User: What is the target, and how does the starting design sit on it?

Reply: The target is phosphomevalonate dehydratase from Ignisphaera, or possibly one domain of it, and the binder is a nanobody. Every structure and binding effect here comes from computation rather than experiment.

User: Here are the sequences, each numbered sequentially, without an antibody numbering scheme.

Target: MPSKRTLIAKVKARVVGRSVSGEALVSTVPISFLGDVDKETGVIISPENPLKGVSIANRILVVERTRGSTVGIYVLYALAKRGRAPKAIVASKPDPVVIAGSVLCDVTYVYGVPRNVIEKIRCGDLVDVDAERGEVMFWRVER

Starting nanobody: DVQLVESGGGLVQPGGSLRLSCAASESIAGILLLAWYRQGPGEQRELVAVITDIGRTWYADSVKGRFTISRDNAKNMVYLLMSNLRPEDTAVYYCNRIPAGPWGQGTQVTVSS

Co-folded model of the target and the binder:
Amino acid sequence: MPSKRTLIAKVKARVVGRSVSGEALVSTVPISFLGDVDKETGVIISPENPLKGVSIANRILVVERTRGSTVGIYVLYALAKRGRAPKAIVASKPDPVVIAGSVLCDVTYVYGVPRNVIEKIRCGDLVDVDAERGEVMFWRVER
Amino acid sequence: DVQLVESGGGLVQPGGSLRLSCAASESIAGILLLAWYRQGPGEQRELVAVITDIGRTWYADSVKGRFTISRDNAKNMVYLLMSNLRPEDTAVYYCNRIPAGPWGQGTQVTVSS
Repeated sequence: MPSKRTLIAKVKARVVGRSVSGEALVSTVPISFLGDVDKETGVIISPENPLKGVSIANRILVVERTRGSTVGIYVLYALAKRGRAPKAIVASKPDPVVIAGSVLCDVTYVYGVPRNVIEKIRCGDLVDVDAERGEVMFWRVER
Repeated sequence: DVQLVESGGGLVQPGGSLRLSCAASESIAGILLLAWYRQGPGEQRELVAVITDIGRTWYADSVKGRFTISRDNAKNMVYLLMSNLRPEDTAVYYCNRIPAGPWGQGTQVTVSS
């Protein structure tokens, strides 16, 4: 049976990189790539993150913000070389470190999504990033 | 520690062009990320353009289509070609790697009629 989609939100946002679509992985706490993510597997290892044990690989990581670390760019780079980087990172606040990391790693980075929209998104929601229009859509998928 | 020295700034009329240069004290061939920043009066330093070791680029929206970043690894140089300059482009321009090393003195660009 075809899946039913319900639109949660469509917002204007700034997009670095390419249009992508994927499944949301939502972190309710800030993520630092340096300390919170295993550089070989993409698995969240932080004991304080409810997603501990879940891989960010090939998902669209949704956070209100990252804990920026310039060393963390190189964790993302190592993951990208192994095919285990996220498809995209979606955030509320811009982070110049993540902009640079996005360009280096060819990982789409979306910022300027309102905090109240991010709060509605759940793991497993579908995210459509339109780089040409500077828009992102979030869909709840039901069976 | 790579030292980076900016030059090529000056006074220019609106619509004019300048090419900024950034000379590195050591080889830049192994540096994955090089960037230009600018800081206007009373403002925070902002990221303007980025270039990777393989030539991927990014530009802030305020300069996209008007500025071009490039690197010449053989000469240890980074460039910012600025065209169609506007008064709001007035700032001190800095180059650096990402993660940032020591900041240079920058080069002043002033766009006024």

Reply: The nanobody covers a largely hydrophobic, helical patch. Its CDR1 residues Leu32 and Leu33 meet target Ile73, Tyr74, Tyr77, Ala100 and Leu104. In CDR2, Thr52 rests on target Val103 and Leu104, Arg56 hydrogen-bonds to the Leu104 backbone, and Trp58 covers Val16, Ile99 and Val103. Framework Asp61 forms a salt bridge with target Arg14. In CDR3, Ile98 and Pro99 lie along target Thr70, Tyr74 and Ala100. This design is the first reference.

User: What does the first trial, T57Q, do?

Reply: Predicted binding is unchanged. Threonine and glutamine alike only graze target Val103 from this CDR2 position, so the reference stays.

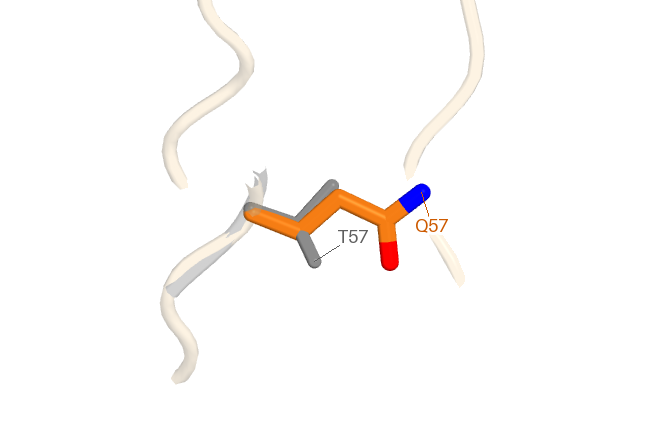
T57Q, with no target residue near enough to draw; close-ups show old side chains in gray, new ones in orange and target residues in blue. In every panel, a dashed line is a polar contact in that particular model; only those that persist from model to model count as bonds in the text.

User: And T52S with Y59E?

Reply: Predicted binding is improved, and both swaps enter the reference. Ser52, lacking threonine's methyl, only brushes target Val103 and Leu104, while binder Val50 now settles against Val103. Glu59 makes a backbone hydrogen bond to target Arg14, where Tyr59 had no lasting contact. Either swap could be responsible.

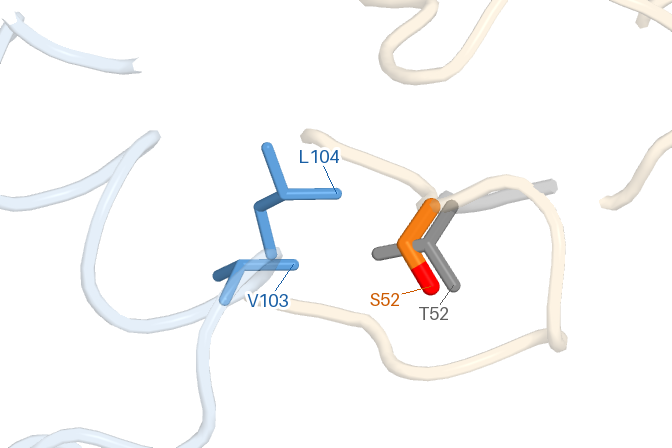
T52S beside target Val103 and Leu104.

User: What about D53L with W58D?

Reply: Predicted affinity falls sharply, and no reliable pose emerges. Binder Asp53 only skims target Leu104, but Trp58 lies across Arg14, Val16 and Ile99. A small, charged aspartate probably cannot cover that surface, though the two swaps are not separated here.

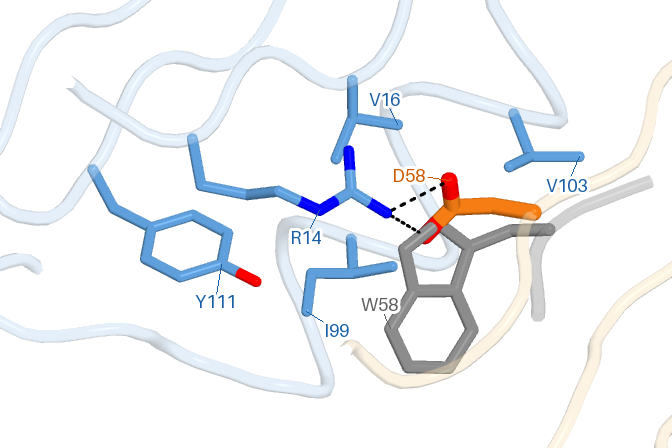
W58D with target Arg14, Val16, Ile99, Val103 and Tyr111.

User: What happens with L33A?

Reply: It is predicted to be very harmful, leaving the binding mode uncertain. Binder Leu33 nestles among target Ile73, Ala100 and Leu104, and alanine likely leaves a hollow in that hydrophobic cluster.

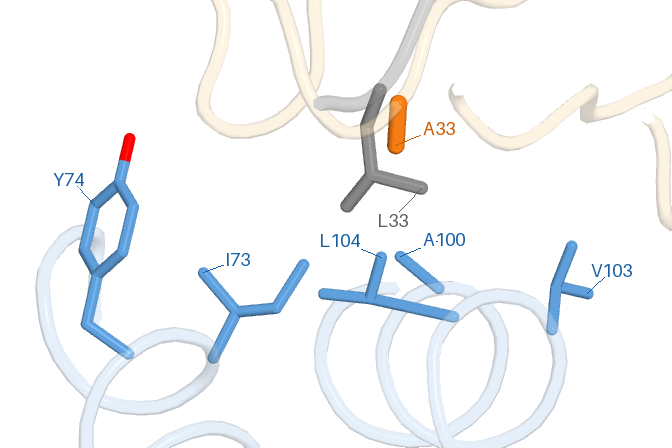
L33A among target Ile73, Tyr74, Ala100, Val103 and Leu104.

User: And R56W?

Reply: Predicted binding is much weaker, with no dependable pose. In the reference, Arg56 hydrogen-bonds to the backbone of target Val103 and Leu104 and lies against Asp106. Backbone carbonyls near a helix end suit arginine's flexible, positive side chain, which a rigid indole probably cannot imitate.

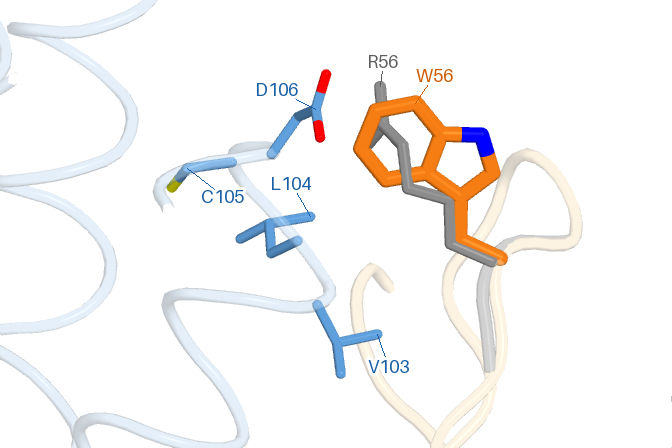
R56W laid onto the earlier pose, near target Val103, Leu104, Cys105 and Asp106.

User: How does A100P in the binder's CDR3 fare?

Reply: It is predicted to be harmless, but is not kept. Neither residue touches the target consistently, and binder Leu32 loses contact with target Tyr74 at no apparent cost.

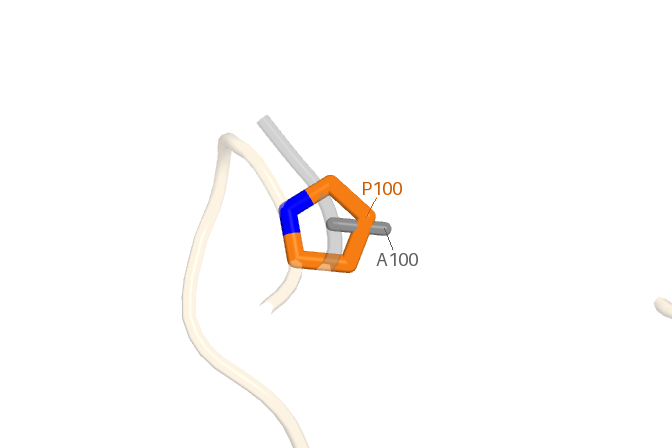
A100P, with no target residue in drawing range.

User: What does L33Y do?

Reply: Predicted binding is greatly reduced, and the complex has no convincing arrangement. Tyrosine may be too bulky and polar for the space between target Ile73, Ala100 and Leu104. Together with the alanine result, this suggests a close fit for leucine.

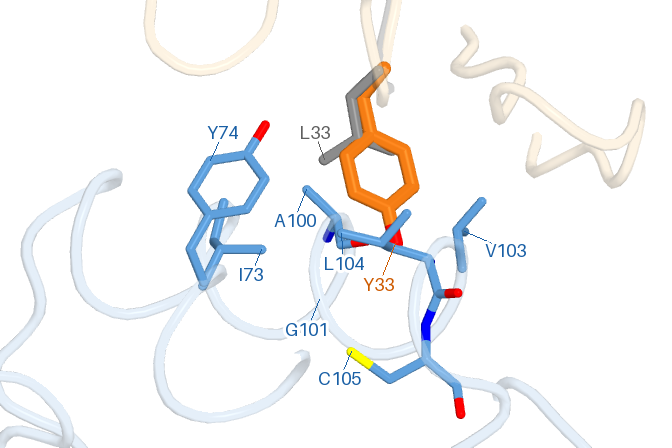
L33Y laid onto the earlier pose, with target residues including Ile73, Ala100 and Leu104.

User: And D53L with P99H?

Reply: Predicted affinity falls. Binder position 53 loses its faint touch on target Leu104. His99 keeps proline's contacts with target Thr70 and Tyr74 and adds a hydrogen bond to Tyr74, so the contacts do not explain the drop. Since a pose survives with D53L here, W58D looks the likelier cause of the earlier collapse.

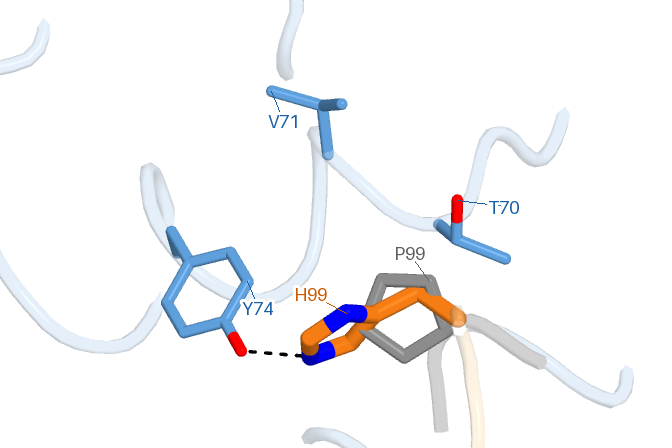
P99H beside target Thr70, Val71 and Tyr74.

User: What about L32I with D53I?

Reply: Predicted binding is far weaker. Binder Ile32 still meets target Tyr74 and Leu104, and Ile53 grazes Leu104 as aspartate did, but binder Arg56 loses its hydrogen bond to the Leu104 backbone. Either branched side chain might nudge the loops out of place.

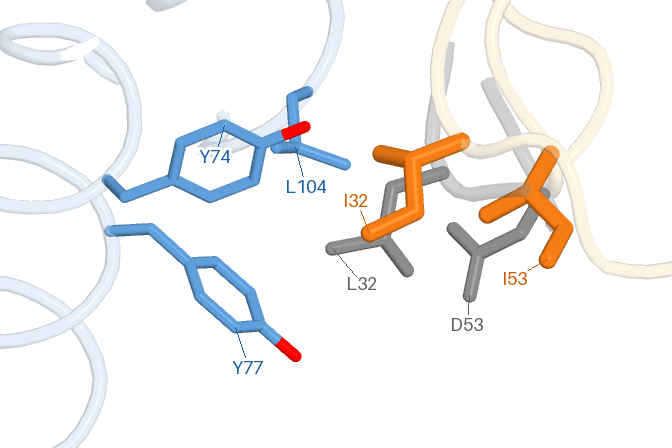
L32I and D53I with target Tyr74, Tyr77 and Leu104.

User: How does W58Y do?

Reply: Predicted affinity rises, making this the new reference. Tyr58 keeps tryptophan's contacts with target Arg14, Val16 and Ile99 and adds a hydrogen bond to Tyr111. Binder Asp61 also bonds to Tyr111, while packing less on Arg14. Binder Leu33 trades target Ile73 for Val103, and Leu32 leaves Tyr74. Tyrosine seems to offer both a ring for the hydrophobic surface and a hydroxyl for its polar edge.

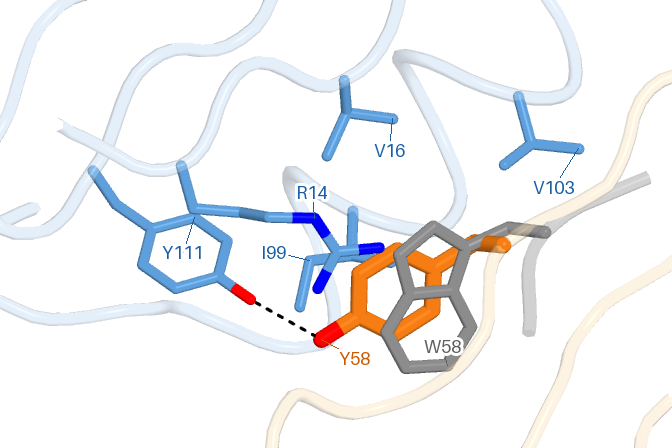
W58Y with target Arg14, Val16, Ile99, Val103 and Tyr111.

User: And S52P?

Reply: Predicted binding is sharply reduced. Proline rests on target Val103 as serine now does, but binder Arg56 loses its hydrogen bond to the Val103 backbone and its contact with Asp106. Proline's constrained backbone may distort CDR2.

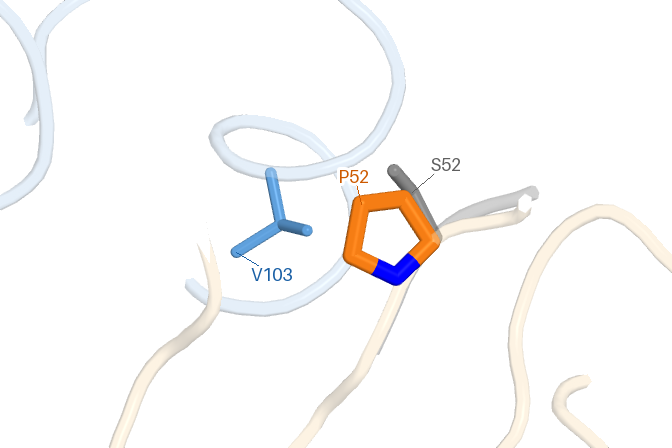
S52P beside target Val103.

User: What comes of I54R?

Reply: It is predicted to be helpful and joins the reference. Neither side chain at this CDR2 position holds a contact with the target, though binder Leu33 regains target Ile73. Any benefit appears indirect, and its cause is unclear.

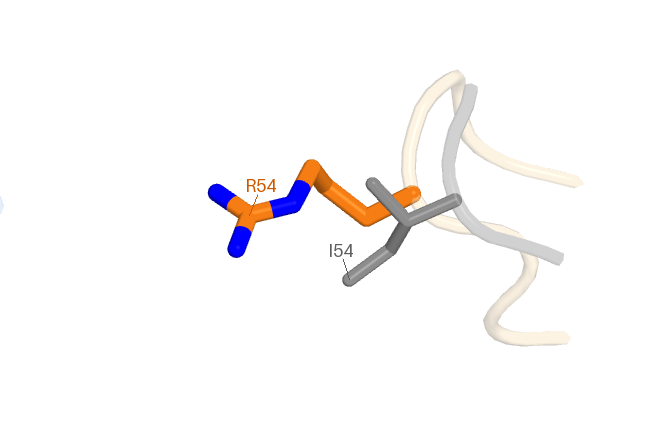
I54R, with no target residue close enough to show.

User: What about Y58K with I98L?

Reply: Predicted affinity falls steeply, and the pose becomes unreliable. Lysine removes the ring and hydroxyl that binder Tyr58 uses against target Val16, Ile99 and Tyr111, and brings positive charge near Arg14. Leucine may also fit target Ala100 less well than binder Ile98 does, so the blame cannot be assigned.

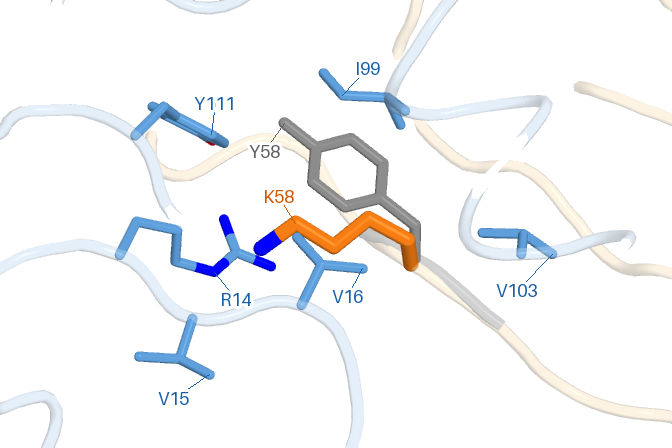
Y58K laid onto the earlier pose, with target residues including Arg14, Val16, Ile99 and Tyr111.

User: And A29L?

Reply: Predicted binding is unchanged, and so is the reference. This CDR1 position stays clear of the target with either residue.

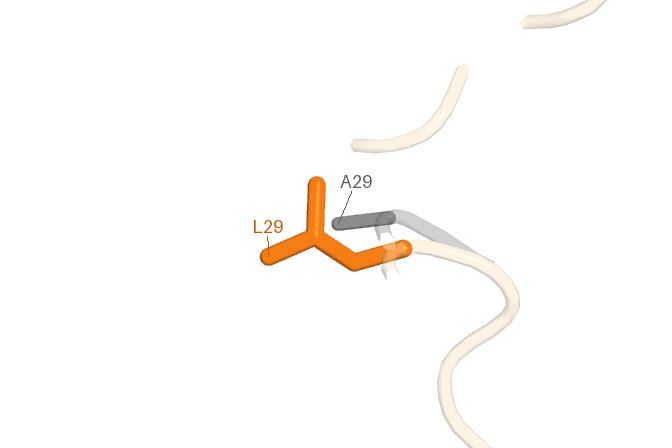
A29L, with no target residue near enough to appear.

User: What if A29L and A100P come together?

Reply: The pair is predicted to be harmless, and neither is carried forward. Binder Leu29 still makes no steady contact, Pro100 brushes target Thr70, and binder Ile98 gains contact with Thr70 and a backbone hydrogen bond to Tyr74. Extra contacts need not mean stronger predicted binding.

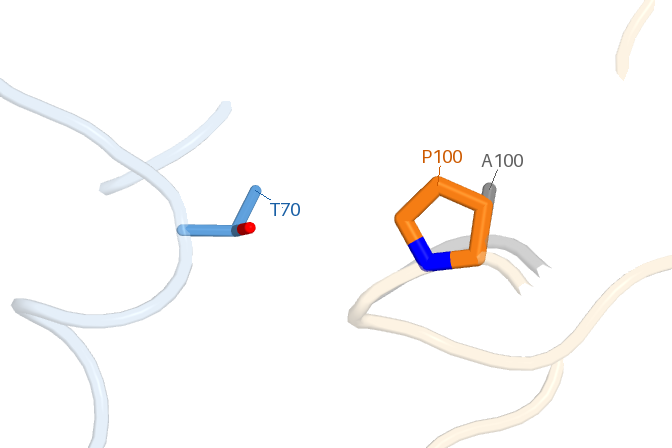
A100P beside target Thr70.

User: And L32I alone?

Reply: It is predicted to be very harmful, and the pose shifts. Binder Leu32 spans target Tyr77 and Leu104, whereas Ile32 sits on Tyr74 and Tyr77. Binder Leu33 loses target Ala100 and Leu104, and Val50 slides from Val103 to Leu104. New contacts from binder Arg56 and Tyr58 do not compensate. Branching next to the backbone seems a poor fit here, which could also account for the earlier result with D53I alongside.

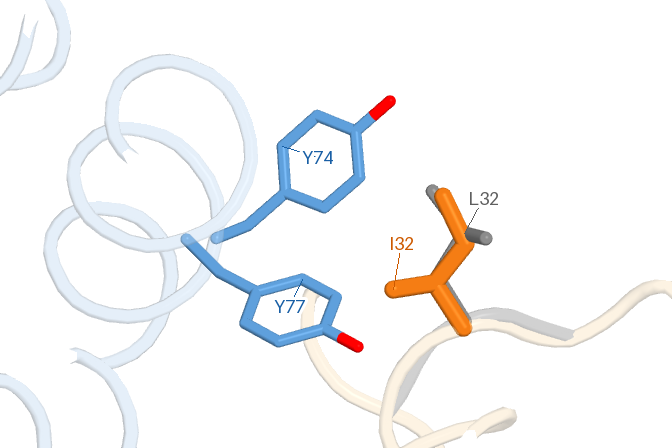
L32I, with the old binder laid onto the new pose, beside target Tyr74 and Tyr77.

User: Which design is best overall?

Reply: The one carrying T52S, I54R, W58Y and Y59E. Its predicted binding is far stronger than the starting design's, with moderate confidence in the modelled interface.

Final nanobody: DVQLVESGGGLVQPGGSLRLSCAASESIAGILLLAWYRQGPGEQRELVAVISDRGRTYEADSVKGRFTISRDNAKNMVYLLMSNLRPEDTAVYYCNRIPAGPWGQGTQVTVSS

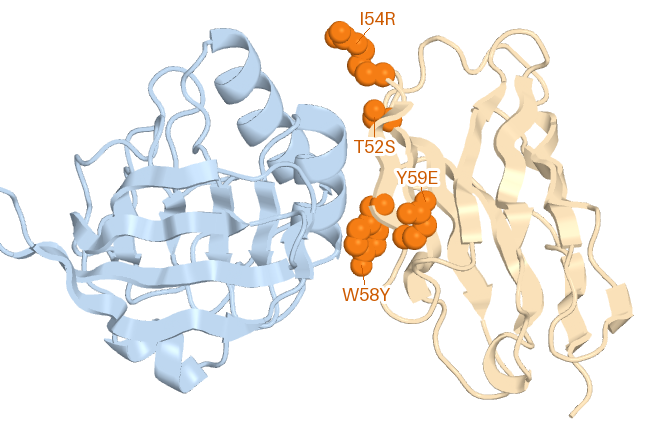
The final complex, with the target pale blue, the binder pale orange and side chains that differ from the start as orange spheres.

User: So what does this target want from a binder?

Reply: The predictions favor leucines at binder positions 32 and 33, fitted against target Ile73, Tyr77, Ala100 and Leu104. They favor arginine at 56 for the backbone of target Val103 and Leu104, and tyrosine at 58 to cover Val16 and Ile99 while bonding to Tyr111. Around these, binder Val50 and Ser52 meet target Val103, Glu59 and Asp61 engage Arg14, and Ile98 and Pro99 rest on Ala100, Thr70 and Tyr74. Arginine is preferred at binder position 54 for unclear reasons, while 29, 57 and 100 tolerate the swaps tried.

They disfavor isoleucine at 32, alanine or tyrosine at 33, proline at 52 and tryptophan at 56. Charged residues at 58, hydrophobic ones at 53 and histidine at 99 also look risky, although those appear only in paired swaps.